Student: The target is a response regulator receiver from Fluviicola.

Target sequence: MEKYPFFGLRIQVLDDNPFYTTLYKLQLERELLTAYSMHQNHFKISTYTDSAEFLTDLPGIHSISFLDYNLGNNLTGLDVMDKIKRQTTLAKVYIVTDENNSFILRSCLDAGADGIIFKNNELMELSLMVIQQTINSPDFPYQLNVPRIN

Starting minibinder: SETLQDYLEKVNKDVRILIPMAIASAKNLKGLKKGVENLKFLLDLVEYALEKVEAEGDPEAKDIIEDAEEVIELVEETLEDFEERVEELENQ

Modelled complex:
Amino acid sequence: MEKYPFFGLRIQVLDDNPFYTTLYKLQLERELLTAYSMHQNHFKISTYTDSAEFLTDLPGIHSISFLDYNLGNNLTGLDVMDKIKRQTTLAKVYIVTDENNSFILRSCLDAGADGIIFKNNELMELSLMVIQQTINSPDFPYQLNVPRIN
Amino acid sequence: SETLQDYLEKVNKDVRILIPMAIASAKNLKGLKKGVENLKFLLDLVEYALEKVEAEGDPEAKDIIEDAEEVIELVEETLEDFEERVEELENQ
């Protein structure tokens, strides 16, 4: 009767380029399968190219959102992040960008982004690092170090 | 097993969707070079998934193996085209 609950992290990617969102998902899935092969059902990766659709599916608590800064239609990742942070303080939000404009970077951090990840050859390494940091955080309720059954 | 076969099936499907998008995005040297990087990753990914499925030796996997082989050919053809176009533009 007693079982440990399913431990899961919801990962969301928002970028108006459907090629990029699919590629990023494939890259994350490959890396997560390699790193956490016994736990592959503990990660659900959802991709969105439309911010309105993303916002109707807003993550519950204990999620990571990777948001592109430029979303088209005069929207930015900051606009979407503001709506996420109003819903919950336990969602992690990273702005993913190929821009290195210091004013944009500062604005994102000042607005409460949990970090900036550049679209370069370190993208996957940093994405996995922040996923691991979230899973291992004291605030994450699904710890990988679940007590062993005695 | 169904898990590895399901994974390969999803990879095949996603890569088939990405190839025409990569072609449409490759309008200049920068786009072509990024396309080369992305196509090399996709090729390695399909080959990895195919190798895992082939190692299981399940005769029920014949159709998805054949699909993966076709996807590999499509990626190789596209990659070869991009690399040729990069070389042409760099020699201008």

All structures and outcomes here are computed predictions, with none confirmed by experiment.

What happens when the binder takes the substitution Leu45 to Met?

Tutor: Leu45, on the binder's second helix, rests against the target's Leu26 and Arg30. This design ranks far lower than the start, which remains the incumbent. The prediction finds no reliable placement for it. Methionine is hydrophobic too, but its flexible chain may fill this spot less firmly.

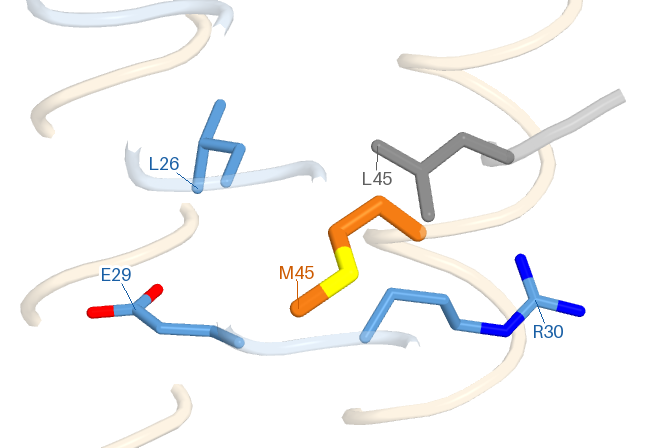
Leu45 to Met, with the old side chain in gray, the new one in orange, and target Leu26, Glu29 and Arg30 in blue. These views use one predicted model apiece and draw its polar contacts as dashes; the text goes by what most predictions agree on, which may be fewer bonds.

Student: What about Thr3 to Gln?

Tutor: Thr3 sits early in the first helix and has no lasting contact with the target. The design scores above the start and becomes the incumbent. Gln3 hydrogen-bonds to the backbone of target Met38 and lies against His39, so its longer polar side chain probably reaches partners that threonine cannot.

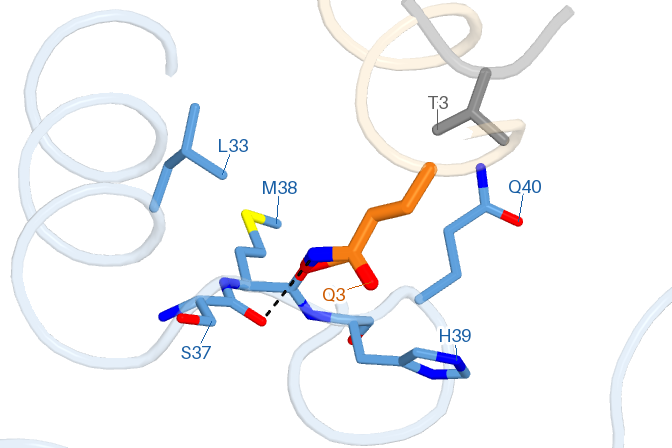
Thr3 to Gln, with target Leu33, Ser37, Met38, His39 and Gln40.

Student: With Gln3 in place, how does Asp14 to Leu fare?

Tutor: Asp14, on the first helix, touches target Thr22 and Leu26 and forms a salt bridge with Lys25, though it also lies near the negative Glu29. Leucine comes out far behind in the prediction, with no dependable binding arrangement. Losing the salt bridge likely costs more than relieving the repulsion gains.

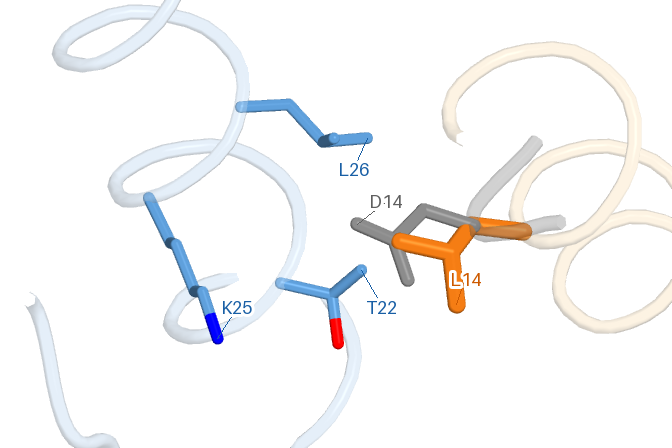
Asp14 to Leu, with target Thr22, Lys25 and Leu26.

Student: And Leu4 to Arg?

Tutor: Leu4, also on the first helix, meets target Leu33. The design is far inferior by the score, and its position on the target is uncertain. A long, charged side chain is presumably a poor replacement in a hydrophobic contact between leucines.

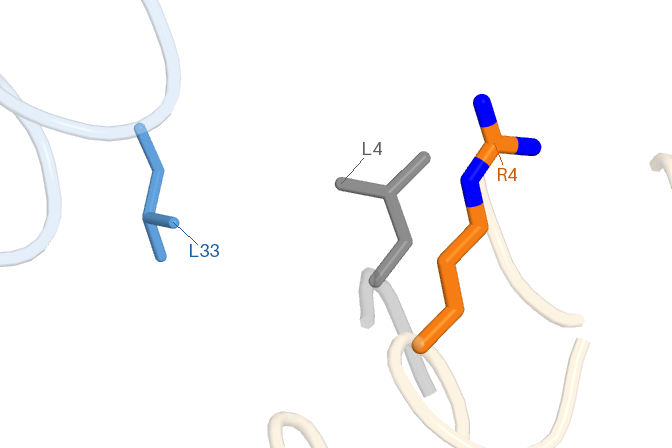
Leu4 to Arg, with target Leu33.

Student: What does Leu18 to Phe do?

Tutor: Leu18 extends from the first helix to target Phe19 and Thr22. The substitution is expected to reduce affinity greatly, and no convincing complex emerges. Both residues are hydrophobic, so shape is the likelier problem: a rigid ring may not fit where leucine does.

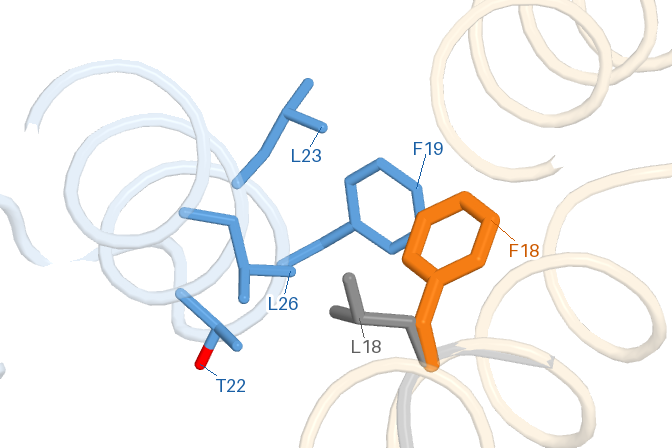
Leu18 to Phe, overlaid on the earlier design's pose, with target Phe19, Thr22, Leu23 and Leu26.

Student: How about Ala22 to Val?

Tutor: Ala22, a turn further along that helix, only grazes target Phe19. Valine ranks far lower than the incumbent. The binder has no settled placement, so the cause is a guess, but a branched side chain could crowd Phe19, and valine favors a helix less than alanine does.

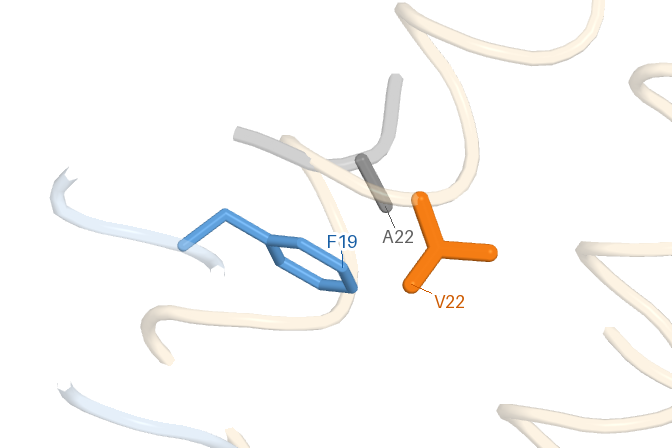
Ala22 to Val, with target Phe19.

Student: What comes of Gln3 to Ile?

Tutor: Gln3 has its hydrogen bond to the backbone of target Met38 and its contact with His39. This design scores far below the incumbent and cannot be placed with confidence. Isoleucine's side chain makes no hydrogen bonds, which supports the idea that this position benefits from a polar group with enough reach.

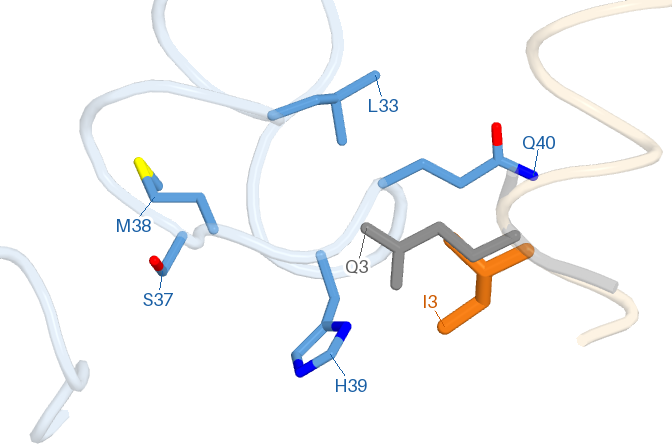
Gln3 to Ile, with target Leu33, Ser37, Met38, His39 and Gln40.

Student: And Val15 to Asn?

Tutor: Val15, in the first helix, makes no consistent contact with the target. Asparagine comes out far behind, with no trustworthy model of the complex. Interface contacts do not explain this. Perhaps a polar residue here disturbs the binder's own fold.

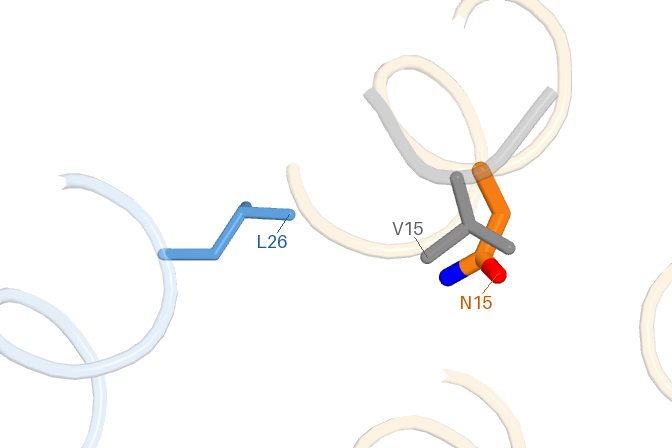
Val15 to Asn, with target Leu26.

Student: How does Tyr48 to Trp compare?

Tutor: Tyr48, on the second helix, hydrogen-bonds to target Thr34. Tryptophan ranks higher, so Trp48 joins Gln3 in the incumbent. The new ring lies against target Arg30 and Thr34. Elsewhere, binder Gln3 gains a hydrogen bond to the backbone of target Gln40, while binder Tyr7 gains one to the backbone of target Leu26 and touches Arg30. Binder Asp14 is also no longer close to target Glu29. An aromatic face against the long arginine side chain may suit this site better than tyrosine's hydroxyl bond.

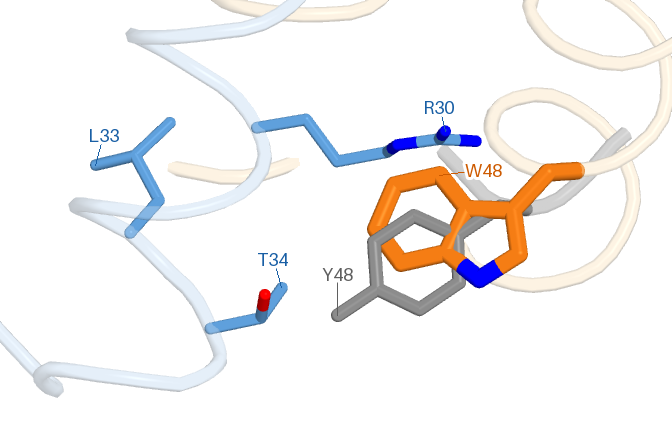
Tyr48 to Trp, with target Arg30, Leu33 and Thr34.

Student: From that design, what about Leu42 to Trp?

Tutor: Leu42, on the second helix, contacts target Phe19. By the score, the design is far inferior, and the prediction cannot say reliably where it sits. Tryptophan is probably too bulky, in line with the results for larger residues at binder positions 18 and 22, which border the same phenylalanine.

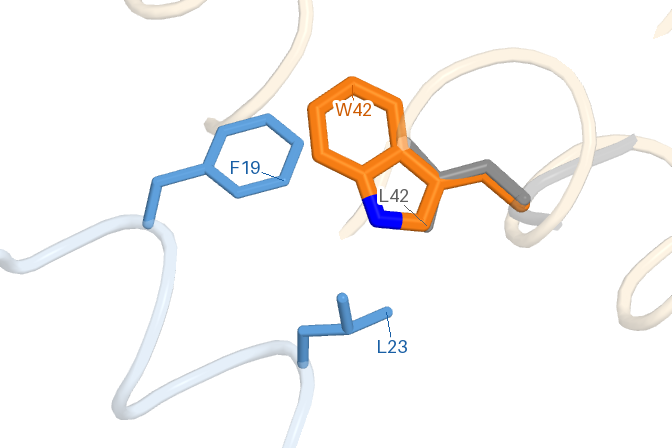
Leu42 to Trp, overlaid on the earlier design's pose, with target Phe19 and Leu23.

Student: What happens with Trp48 to Gln?

Tutor: Trp48 leans on target Arg30 and Thr34. Glutamine scores far below it. Gln48 does hydrogen-bond to Arg30, but the ring's packing is gone, as is the salt bridge from binder Asp14 to target Lys25. A hydrogen bond appears to be poor compensation for an aromatic surface here.

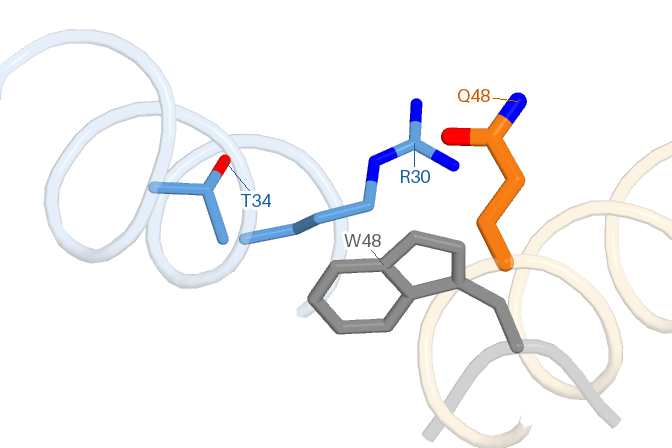
Trp48 to Gln, with target Arg30 and Thr34.

Student: And Leu45 to Phe?

Tutor: Leu45 still touches target Leu26 and Arg30. The design ranks about level with the incumbent, so leucine stays. Phe45 keeps those neighbors and adds target Leu23 and Gln27, while binder Leu42 shifts from target Phe19 to Leu23. Wider contact evidently need not raise the rank. Leucine and phenylalanine are both less flexible than methionine, which may be why either serves.

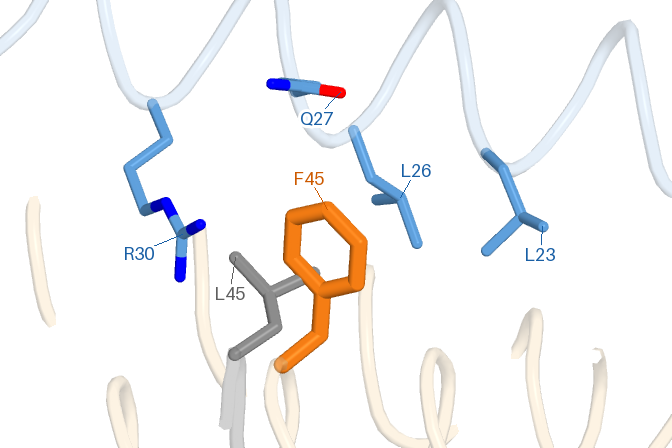
Leu45 to Phe, with target Leu23, Leu26, Gln27 and Arg30.

Student: What does Lys10 to Gly do?

Tutor: Lys10, on the first helix, touches target Leu26 and Glu29 and forms a salt bridge with the latter. The substitution is expected to enhance affinity, and Gly10 is carried forward. Glycine itself has no regular partner on the target. Binder Asp6 gains a salt bridge with target Lys3, and binder Phe41 reaches target Leu26. Binder Gln3 now meets target Tyr4, giving up its contacts with His39 and Gln40, including the backbone hydrogen bond. Removing the long lysine may let the binder settle differently, though the contacts do not clearly explain the gain.

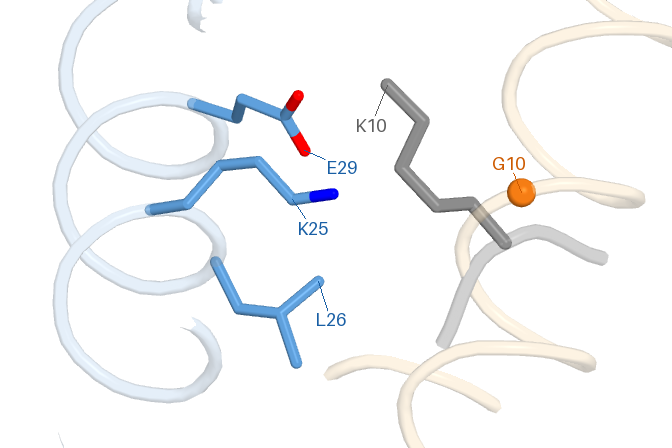
Lys10 to Gly, with target Lys25, Leu26 and Glu29.

Student: How does Phe41 to Ile fare?

Tutor: Phe41, on the second helix, lies across target Leu23, Leu26 and Gln27. Isoleucine comes out ahead in the prediction and enters the incumbent. Ile41 keeps Leu23 and Gln27 but not Leu26. Binder Gln3 moves from target Tyr4 to Met38 and His39, and binder Tyr7 hydrogen-bonds to the backbone of target Leu26. The bridge from binder Asp6 to target Lys3 goes, as does the contact of binder Trp48 with target Thr34. A smaller hydrophobic residue may leave room for a better overall fit.

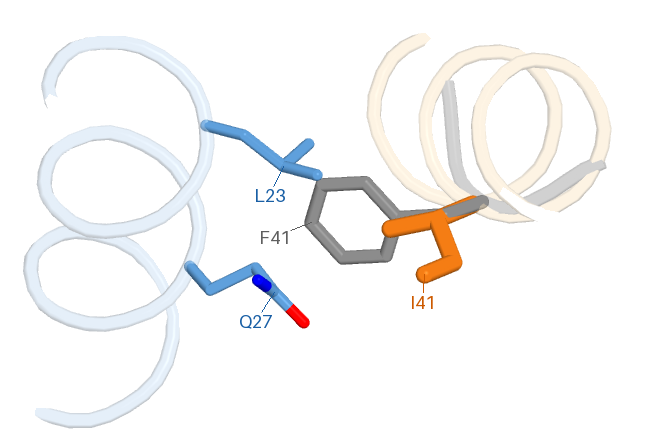
Phe41 to Ile, with the old binder overlaid on the new pose, beside target Leu23 and Gln27.

Student: What about Trp48 to Phe?

Tutor: In this incumbent, Trp48 rests on target Arg30 and Leu33. The two designs score about the same, and tryptophan stays. Phe48 touches the same residues. Binder Glu2 gains a salt bridge with target Lys3, binder Gln3 trades packing against target Met38 and His39 for Tyr4 and Gln40, and binder Tyr7 loses its backbone bond to target Leu26. An aromatic, largely nonpolar face seems to matter more here than ring size.

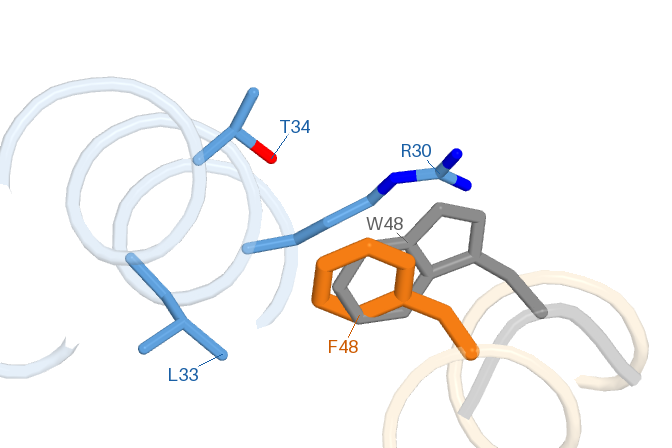
Trp48 to Phe, with target Arg30, Leu33 and Thr34.

Student: Which design ranks highest overall?

Tutor: The one combining Thr3 to Gln, Lys10 to Gly, Phe41 to Ile and Tyr48 to Trp. It scores far above the start, and its interface is predicted with confidence.

Its sequence: SEQLQDYLEGVNKDVRILIPMAIASAKNLKGLKKGVENLKILLDLVEWALEKVEAEGDPEAKDIIEDAEEVIELVEETLEDFEERVEELENQ

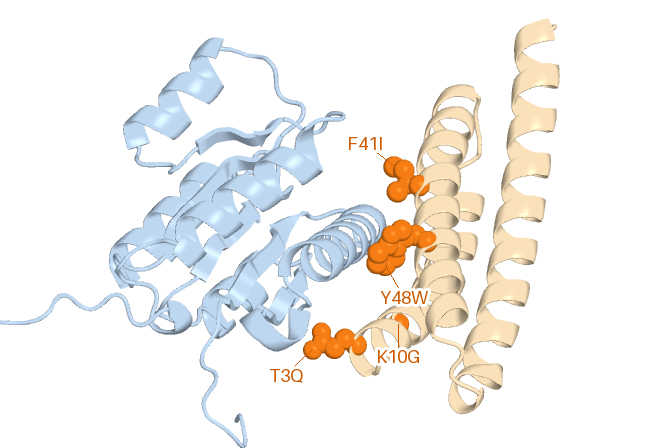
The whole final complex, with the target in pale blue, the binder in pale orange, and side chains that differ from the start as orange spheres.

Student: So what does this target want from a binder?

Tutor: The predictions favor two helices covering the target's hydrophobic Phe19, Leu23 and Leu26 with closely fitted side chains. Binder Leu18, Met21, Ala22 and Asn38 surround target Phe19, while binder Ile41 and Leu42 meet target Leu23. Position 41 does better with isoleucine than phenylalanine, and position 45 accepts leucine or phenylalanine. Against target Arg30 and Leu33, the favored design presents aromatic rings: Tyr7, and tryptophan or phenylalanine at 48.

Polar contacts border this patch. The predictions favor glutamine at binder position 3, hydrogen-bonding around target Met38 and His39, and aspartate at 14, paired with target Lys25. Binder Asp44 also pairs with target Arg30, although no substitution tests it. Not every salt bridge is needed, since glycine ranks above lysine at position 10.

They disfavor extra bulk at binder positions 18, 22 and 42, methionine at 45, and glutamine at 48. They also count against hydrophobic replacements at 3 and 14, and against swapping Leu4 for a charged residue or Val15 for a polar one.